User: A phenylalanine surrounded by charged residues marks the site on this target, a polymerase beta nucleotidyltransferase domain-containing protein from the Patescibacteria group. The binder is a nanobody.

Target sequence: MLNKNIIGQINKIVFRFLDPKRDKVFIFGSRASDKAMKFSDIDIGIETKRKIRGSTIEEIKELFEESDIPYTVDVVDFSDVSDKFKKVAKQKVIYLN

Starting nanobody: EVQLVESGGGVVQPGGSLRLSCAASGSISSNNRMAWYRQAPGKQRELVALIFSDGDTYSADSVKGRFTISRVNAKDTVYLQMNSLRPEDTALYYCYMADLESDDYPDYWGQGTLVTVSS

This is the structural model for those sequences.
């Protein structure tokens, strides 16, 4: 669904702010589950053992808006969501690291 | 622990220029990013510009082409060159640093330096 160039751009942006050895980043939602429409948003989940600062999430979103990625990219901090949401969303994910 | 001290704010007429400085001191990691944020009265604090330790930068659309962020790693100092200033740039400008080496990813804020653009 998403091509390798877009995945590479996502990876490059996200890991300017996060550590690939300590933080997990993945695509979830319609893009992970073969249900994506042609122009569906990209949903990025971040999972860490610590709470990510709110400013960090906003900075990541700003860099996605500056990028050449032709889709809206949404970023969700999975340390800050309910366990029920986490269980449903992680039924099918594509890990970036 | 890191302390950030801003300087260079002041009153300037529209079209003028100012250069903000932020000196960082304390236990500064080699893997960090620095930024300028601003907050105008009655508004939310917003990212103005961001610089990584390798020198890559980002500037918000509202200041792109007018403001330039730079840093001198040997001095642990970040600068914001502000040109073609407008009344809507009036705000309290904050220096920010985020540390990527510590397990808890701490961040630090300065006290702010006031920039007023008015005739």
């Amino acid at each position: 669904m998403l091509n390798k160039n877009i995945i590479g751009q996502i990876n490059k942006i996200v890991f300017r702010f996060l550590d690939p050895k300590r933080d997990k980043v993945f695509i979830f939602g319609s893009r992970a589950s073969d249900k994506a429409m042609k122009f569906s948003d990209i949903d990025i989940g971040i999972e860490t053992k610590r709470k990510i600062r709110g400013s960090t999430i906003e900075e990541i979103k700003e860099l996605f808006e500056e990028s050449d990625i032709p889709y809206t990219v949404d970023v969700v901090d999975f340390s800050d969501v309910s366990d029920k949401f986490k269980k449903v969303a992680k039924q099918k994910v594509i890990y970036l690291n | 622990e890191v302390q950030l001290v801003e300087s260079g704010g002041g009153v300037v007429q529209p079209g003028g220029s100012l250069r903000l400085s932020c000196a960082a001191s304390g236990s500064i990691s080699s893997n960090n990013r620095m930024a300028w944020y601003r907050q105008a009265p009655g508004k939310q604090r917003e990212l103005v510009a961001l610089i990584f330790s390798d020198g890559d930068t980002y500037s918000a659309d509202s200041v792109k082409g007018r403001f330039t962020i730079s840093r001198v790693n040997a001095k642990d100092t970040v600068y914001l060159q502000m040109n073609s200033l407008r009344p809507e740039d009036t705000a309290l400008y904050y220096c920010y640093m985020a540390d990527l080496e510590s397990d808890d990813y701490p961040d630090y804020w300065g006290q702010g330096t006031l920039v007023t653009v008015s005739s």

How do they meet?

Reply: All structures and binding effects here are computed, not measured. With each chain numbered sequentially, binder R33, L50, F52 and L100 gather around that phenylalanine, target F17. Nearby, the target offers basic R16, R22, R50 and R53 and acidic E59, E62 and E66.

User: Binder D56 in CDR2 forms a salt bridge with target R16. In CDR3, L100 touches target F17 and R22, while D104 grazes R50 and R53. Do D56Y, L100M and D104E push affinity up or down?

Reply: Up, by prediction, so this variant becomes the parent sequence. Y56 lies against target R16, M100 keeps F17, and E104 reaches K51 and hydrogen-bonds to R53 through its backbone. Broader packing may help, though no edit is isolated.

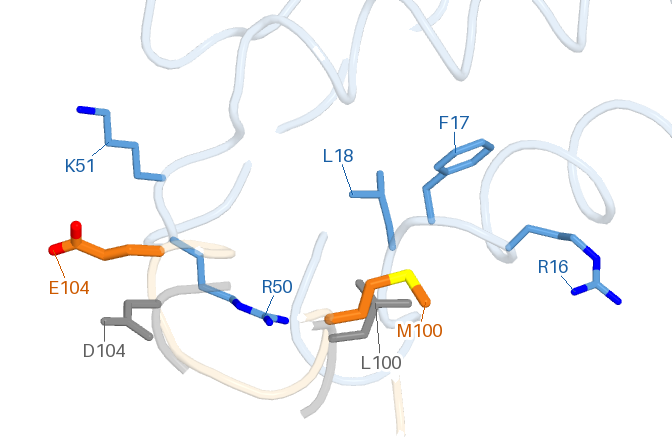
L100M and D104E near target F17, R50 and K51, with old side chains gray, new ones orange and target residues blue. Only one of the repeated predictions is pictured each time, with dashes for its possible hydrogen bonds; the text counts only contacts that most of the models share.

User: Binder L50 touches target F17 and E59, framework-adjacent Y96 hydrogen-bonds to S55, and Y105 contacts L18, D23, R50, I52 and R53. With L50T, Y96F and Y105D, does the variant retain less affinity than the parent sequence?

Reply: Yes, far less is predicted, and no reliable pose emerges. Shrinking two packing residues into polar ones plausibly costs too much contact.

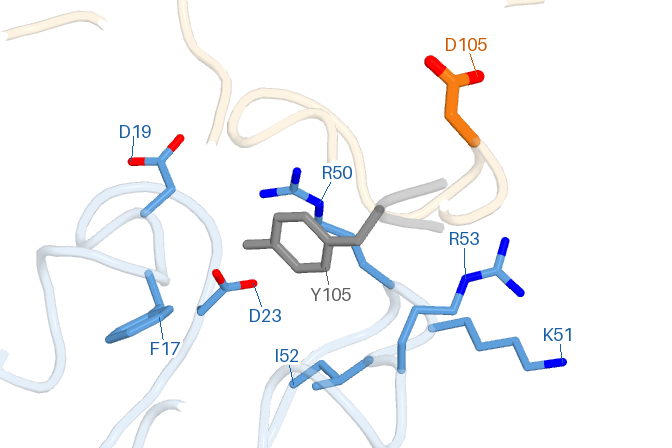
Y105D laid onto the parent's pose, near target D23, R50 and I52.

User: Binder F52 rests on target R16 and F17, Y58 contacts E62, L63 and E66, and P106 skims R53. Are F52A, Y58G and P106I a gain-of-affinity combination?

Reply: No, predicted affinity drops sharply, without a dependable pose. Removing two CDR2 rings probably leaves gaps against the target's helices.

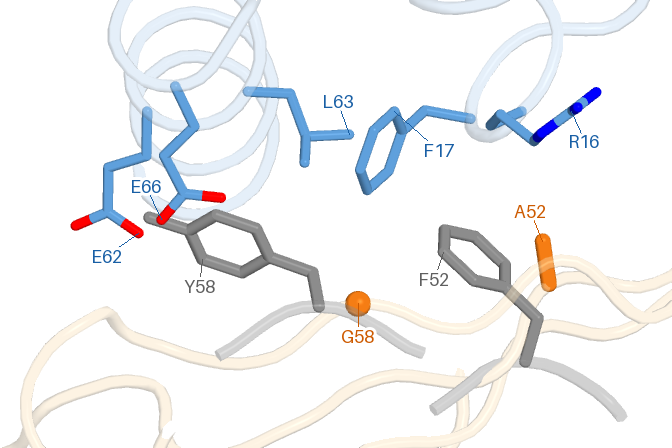
Y58G and F52A near target R16, F17, E62, L63 and E66.

User: Binder Y56 lies against target R16, D103 pairs with R22, and D107 contacts R53 and S55. Hypothetically, would Y56D, D103S and D107S make binding worse or better?

Reply: Worse, as modelled. D56 regains its salt bridge, but S103 makes just a backbone hydrogen bond to target R50, and S107 hardly reaches R53. Losing two acids beside target arginines may outweigh the restored pair.

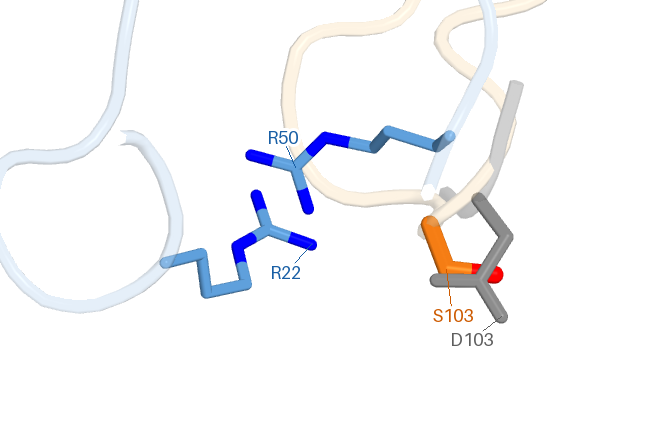
D103S near target R22 and R50.

User: Binder D54 pairs with target R16, S102 brushes R50, and D107 contacts R53 and S55. Might D54Q, S102Y and D107W be expected to bind more poorly?

Reply: Yes, much poorer binding is expected, and the pose is uncertain. Glutamine cannot form the salt bridge, and two bulky rings may crowd CDR3.

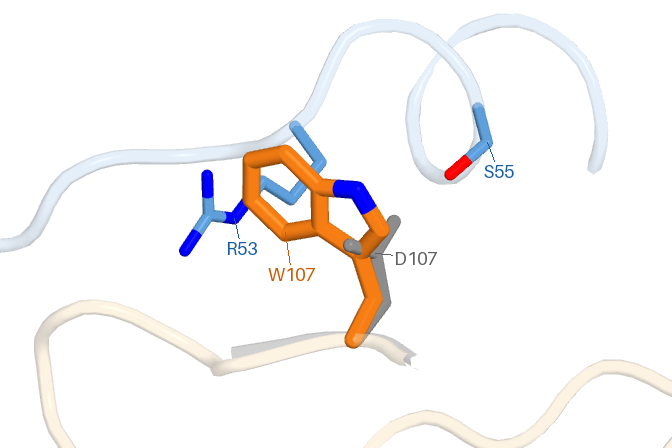
D107W laid onto the parent's pose, near target R53 and S55.

User: Binder R33 in CDR1 touches target F17, hydrogen-bonds to T56 and pairs with E59. Y105 spans target L18, D23, R50, I52 and R53. Do R33P and Y105H render the binder less effective?

Reply: Yes, far less effective by prediction, with no convincing pose. Proline lacks arginine's charge and hydrogen-bond donors, and histidine has less reach than tyrosine; either could be responsible.

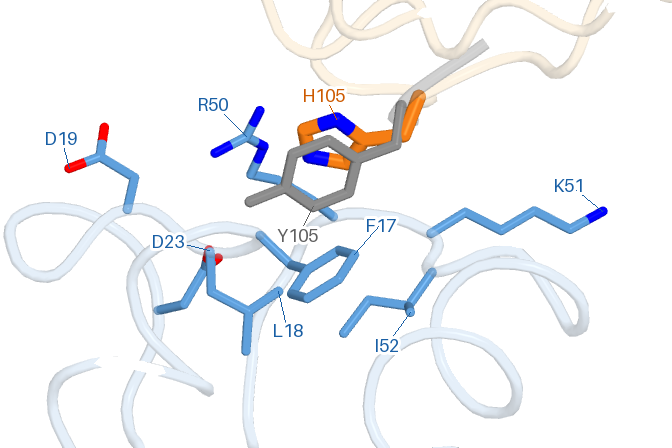
Y105H laid onto the parent's pose, near target L18, D23, R50 and I52.

User: Binder N32 has no stable target contact, and Y96 hydrogen-bonds to target S55. In your view, do N32Y and Y96L move affinity up or down?

Reply: Up, in the model, and both edits join the parent sequence. Y32 makes no lasting contact and L96 only grazes target S55 and E59. However, binder R33 now bonds to S55, and the backbones of M100 and S102 bond to target R22, although D103 loses its salt bridge and Y105 leaves R50. The benefit may be indirect, through how the loops settle.

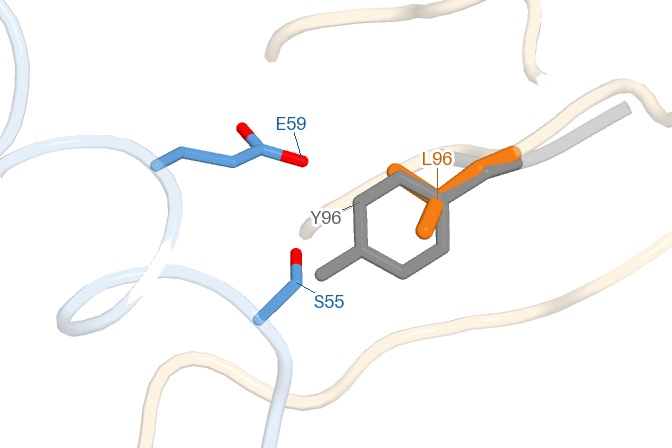
Y96L near target S55 and E59.

User: Binder R33 now contacts target F17, S55, T56 and E59, and L50 touches F17. Does the variant with R33N and L50S retain less affinity than the parent sequence?

Reply: Yes, much less is predicted, and no pose is trustworthy. Two short polar side chains probably uncover target F17 and leave E59 without its charged partner.

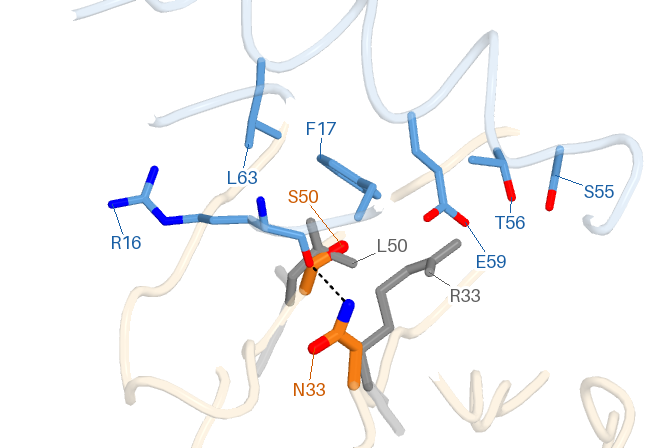
R33N and L50S near target F17, S55, T56 and E59.

User: Binder Y58 contacts target L63 and E66, A98 has no steady partner, and E104 pairs with R50 and bonds to the R53 backbone. Do Y58H, A98T and E104S bring a gain of affinity?

Reply: Yes, predicted affinity improves, and the parent sequence takes all three. H58 keeps the tyrosine's contacts, T98 brushes target S55 and T56, and S104 lightly touches the loop from R50 to R53. Binder D103 takes over the salt bridge to R50, which may make an acid at 104 unnecessary. The contacts don't clearly explain the gain.

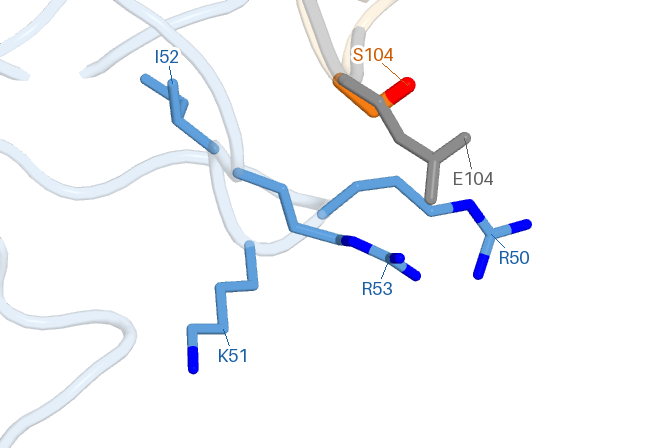
E104S beside target R50, K51, I52 and R53.

User: Binder R33 contacts target F17, S55, T56 and E59, Y56 lies on R16, and E101's backbone bonds to R22. Would R33K, Y56R and E101P make binding worse or better?

Reply: Far worse, computationally. K33 keeps target F17 and E59 but loses S55 and T56, suggesting that charge alone cannot replace arginine's branched hydrogen-bonding tip. R56 loses target R16, perhaps through repulsion, and P101 barely reaches R22.

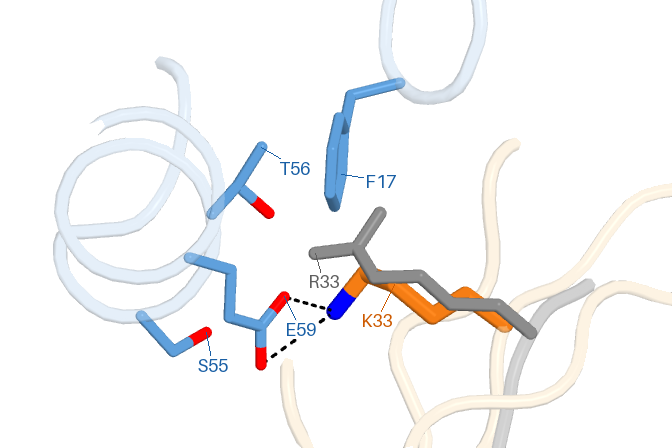
R33K near target F17, S55, T56 and E59.

User: Binder A35 just reaches target E59, and S104 skims R50 through R53. Might A35P and S104I be expected to bind more poorly?

Reply: Yes, a large loss is expected. P35 presses on target E59, I104 only grazes K51 and R53, and binder M100 loses its bond to R22 as CDR3 contacts shift. Proline may distort the strand beside CDR1, but the blame is unresolved.

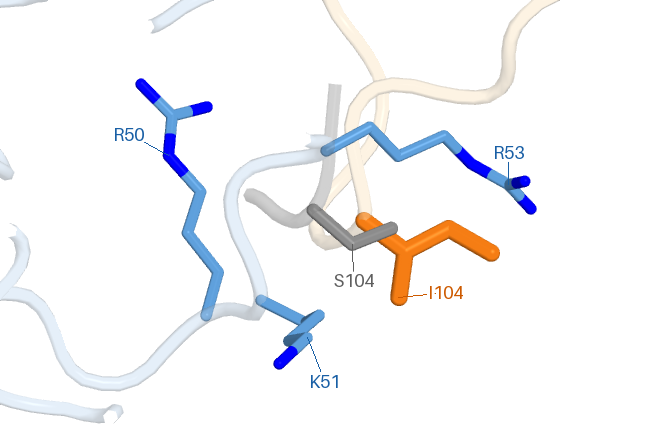
S104I near target R50, K51 and R53.

User: Binder F52 covers target R16 and F17, Y56 lies on R16, and T98 brushes S55 and T56. Do F52Y, Y56D and T98H render the binder less effective?

Reply: Yes, much less in the prediction, with no settled pose. An added hydroxyl at 52 or a ring at 98 may not fit, and the ring at 56 is gone too.

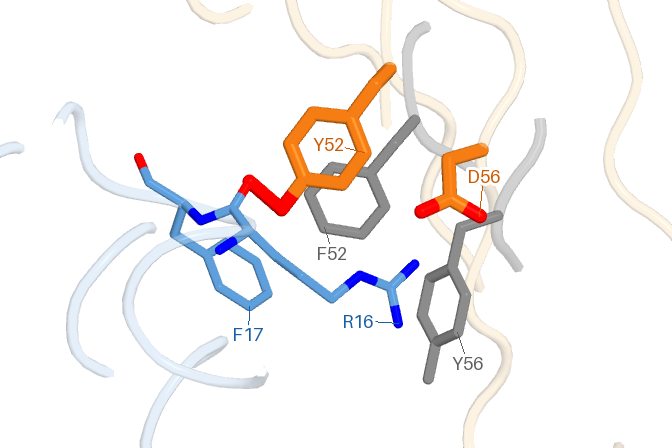
F52Y and Y56D near target R16 and F17.

User: Binder E101's backbone bonds to target R22, and S104 skims R50 through R53. Y105 packs against target L18 and I52 and bonds to D19, R22 and D23. Do E101D, S104Y and Y105S send affinity up or down?

Reply: Steeply down, as computed. D101 keeps its bond, but Y104 finds no steady partner and S105 merely grazes target R53. A tyrosine one position earlier apparently cannot replace Y105.

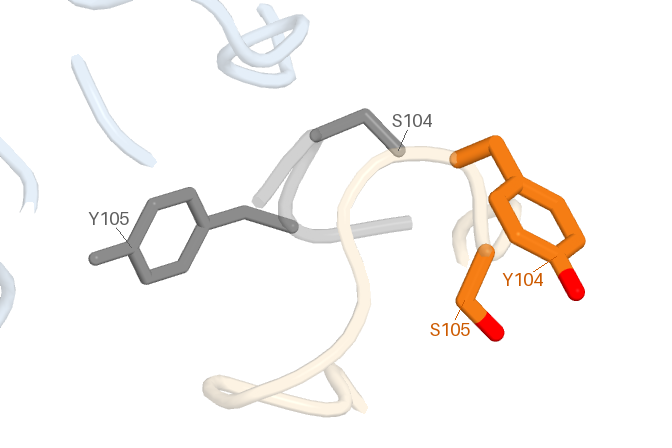
Y105S and S104Y, with the old binder laid onto the new pose and no target residue close enough to draw.

User: Binder Y56 lies on target R16, while D107 sits against G54 and bonds to both the side chain and backbone of S55. With Y56L and D107H, is less affinity retained?

Reply: Yes, far less is predicted. L56 still touches target R16. H107 contacts R53 and S55 but loses the backbone bond, and binder R33 also lets go of S55. Aspartate may better suit this helix start, where backbone NH groups welcome a negative charge.

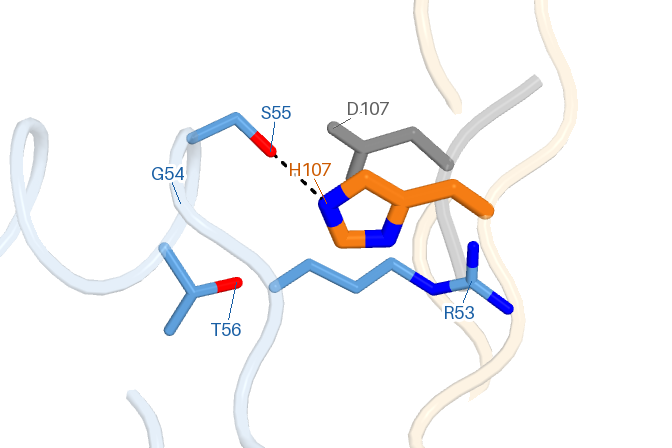
D107H near target R53, G54, S55 and T56.

User: Binder R33 contacts target F17, S55, T56 and E59, M100 touches F17 and R22, and D103 contacts R22 and pairs with R50. Are R33Y, M100R and D103S gain-of-affinity edits?

Reply: No, together they reduce predicted affinity. Y33 keeps target F17 and hydrogen-bonds to R53 and E59, R100 bonds to the backbone of F15, R16 and L18, and S103 makes little contact. The new bonds apparently don't repay two lost salt bridges.

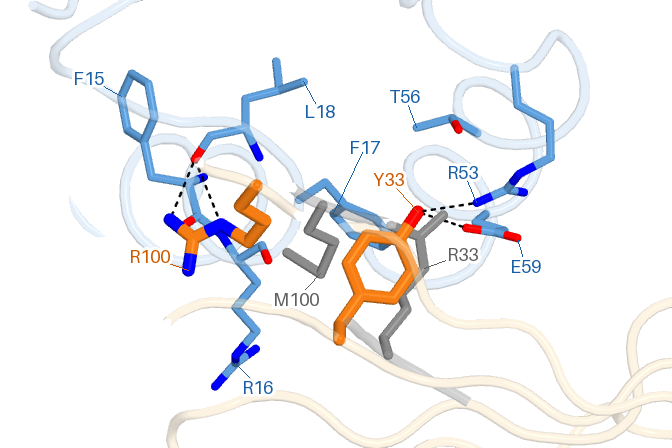
M100R and R33Y near target R16, F17, L18 and E59.

User: Binder R33 again holds target F17, S55, T56 and E59, Y56 lies on R16, and S104 skims R50 through R53. Would R33Y, Y56D and S104D make binding worse or better?

Reply: Far worse by prediction, and the pose is unreliable. Both aspartates were in the starting nanobody, which docked, so losing R33 is a likely contributor, though not an isolated one.

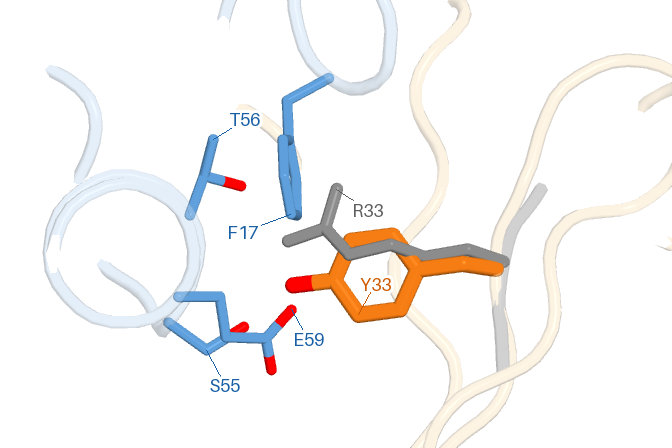
R33Y laid onto the parent's pose, near target F17, S55, T56 and E59.

User: Which design comes out best overall?

Reply: The one carrying N32Y, D56Y, Y58H, Y96L, A98T, L100M and D104S. It is predicted to bind far better than the start, with a confidently modelled interface.

Final sequence: EVQLVESGGGVVQPGGSLRLSCAASGSISSNYRMAWYRQAPGKQRELVALIFSDGYTHSADSVKGRFTISRVNAKDTVYLQMNSLRPEDTALYYCLMTDMESDSYPDYWGQGTLVTVSS

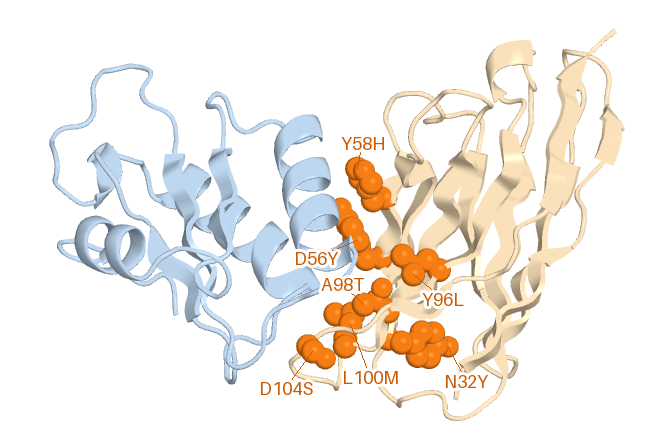
The final complex, with the target pale blue, the binder pale orange and side chains that differ from the start as orange spheres.

User: What does this target want from a binder?

Reply: The predictions favor nonpolar cover for target F17 from binder L50, F52 and M100, plus an arginine at 33 linking F17, S55, T56 and E59. They favor an acid at 54 and a tyrosine at 56 against target R16, and a ring at 58 over L63 and E66. In CDR3, they favor backbone bonds to target R22, D103 facing R50, a small residue at 104, Y105 between L18 and I52, and D107 at S55.

Every variant replacing binder R33, L50, F52, Y105 or D107 is predicted to lose affinity, as is every one adding a proline. Those changes are the ones to avoid, with the caution that each comes bundled with other edits.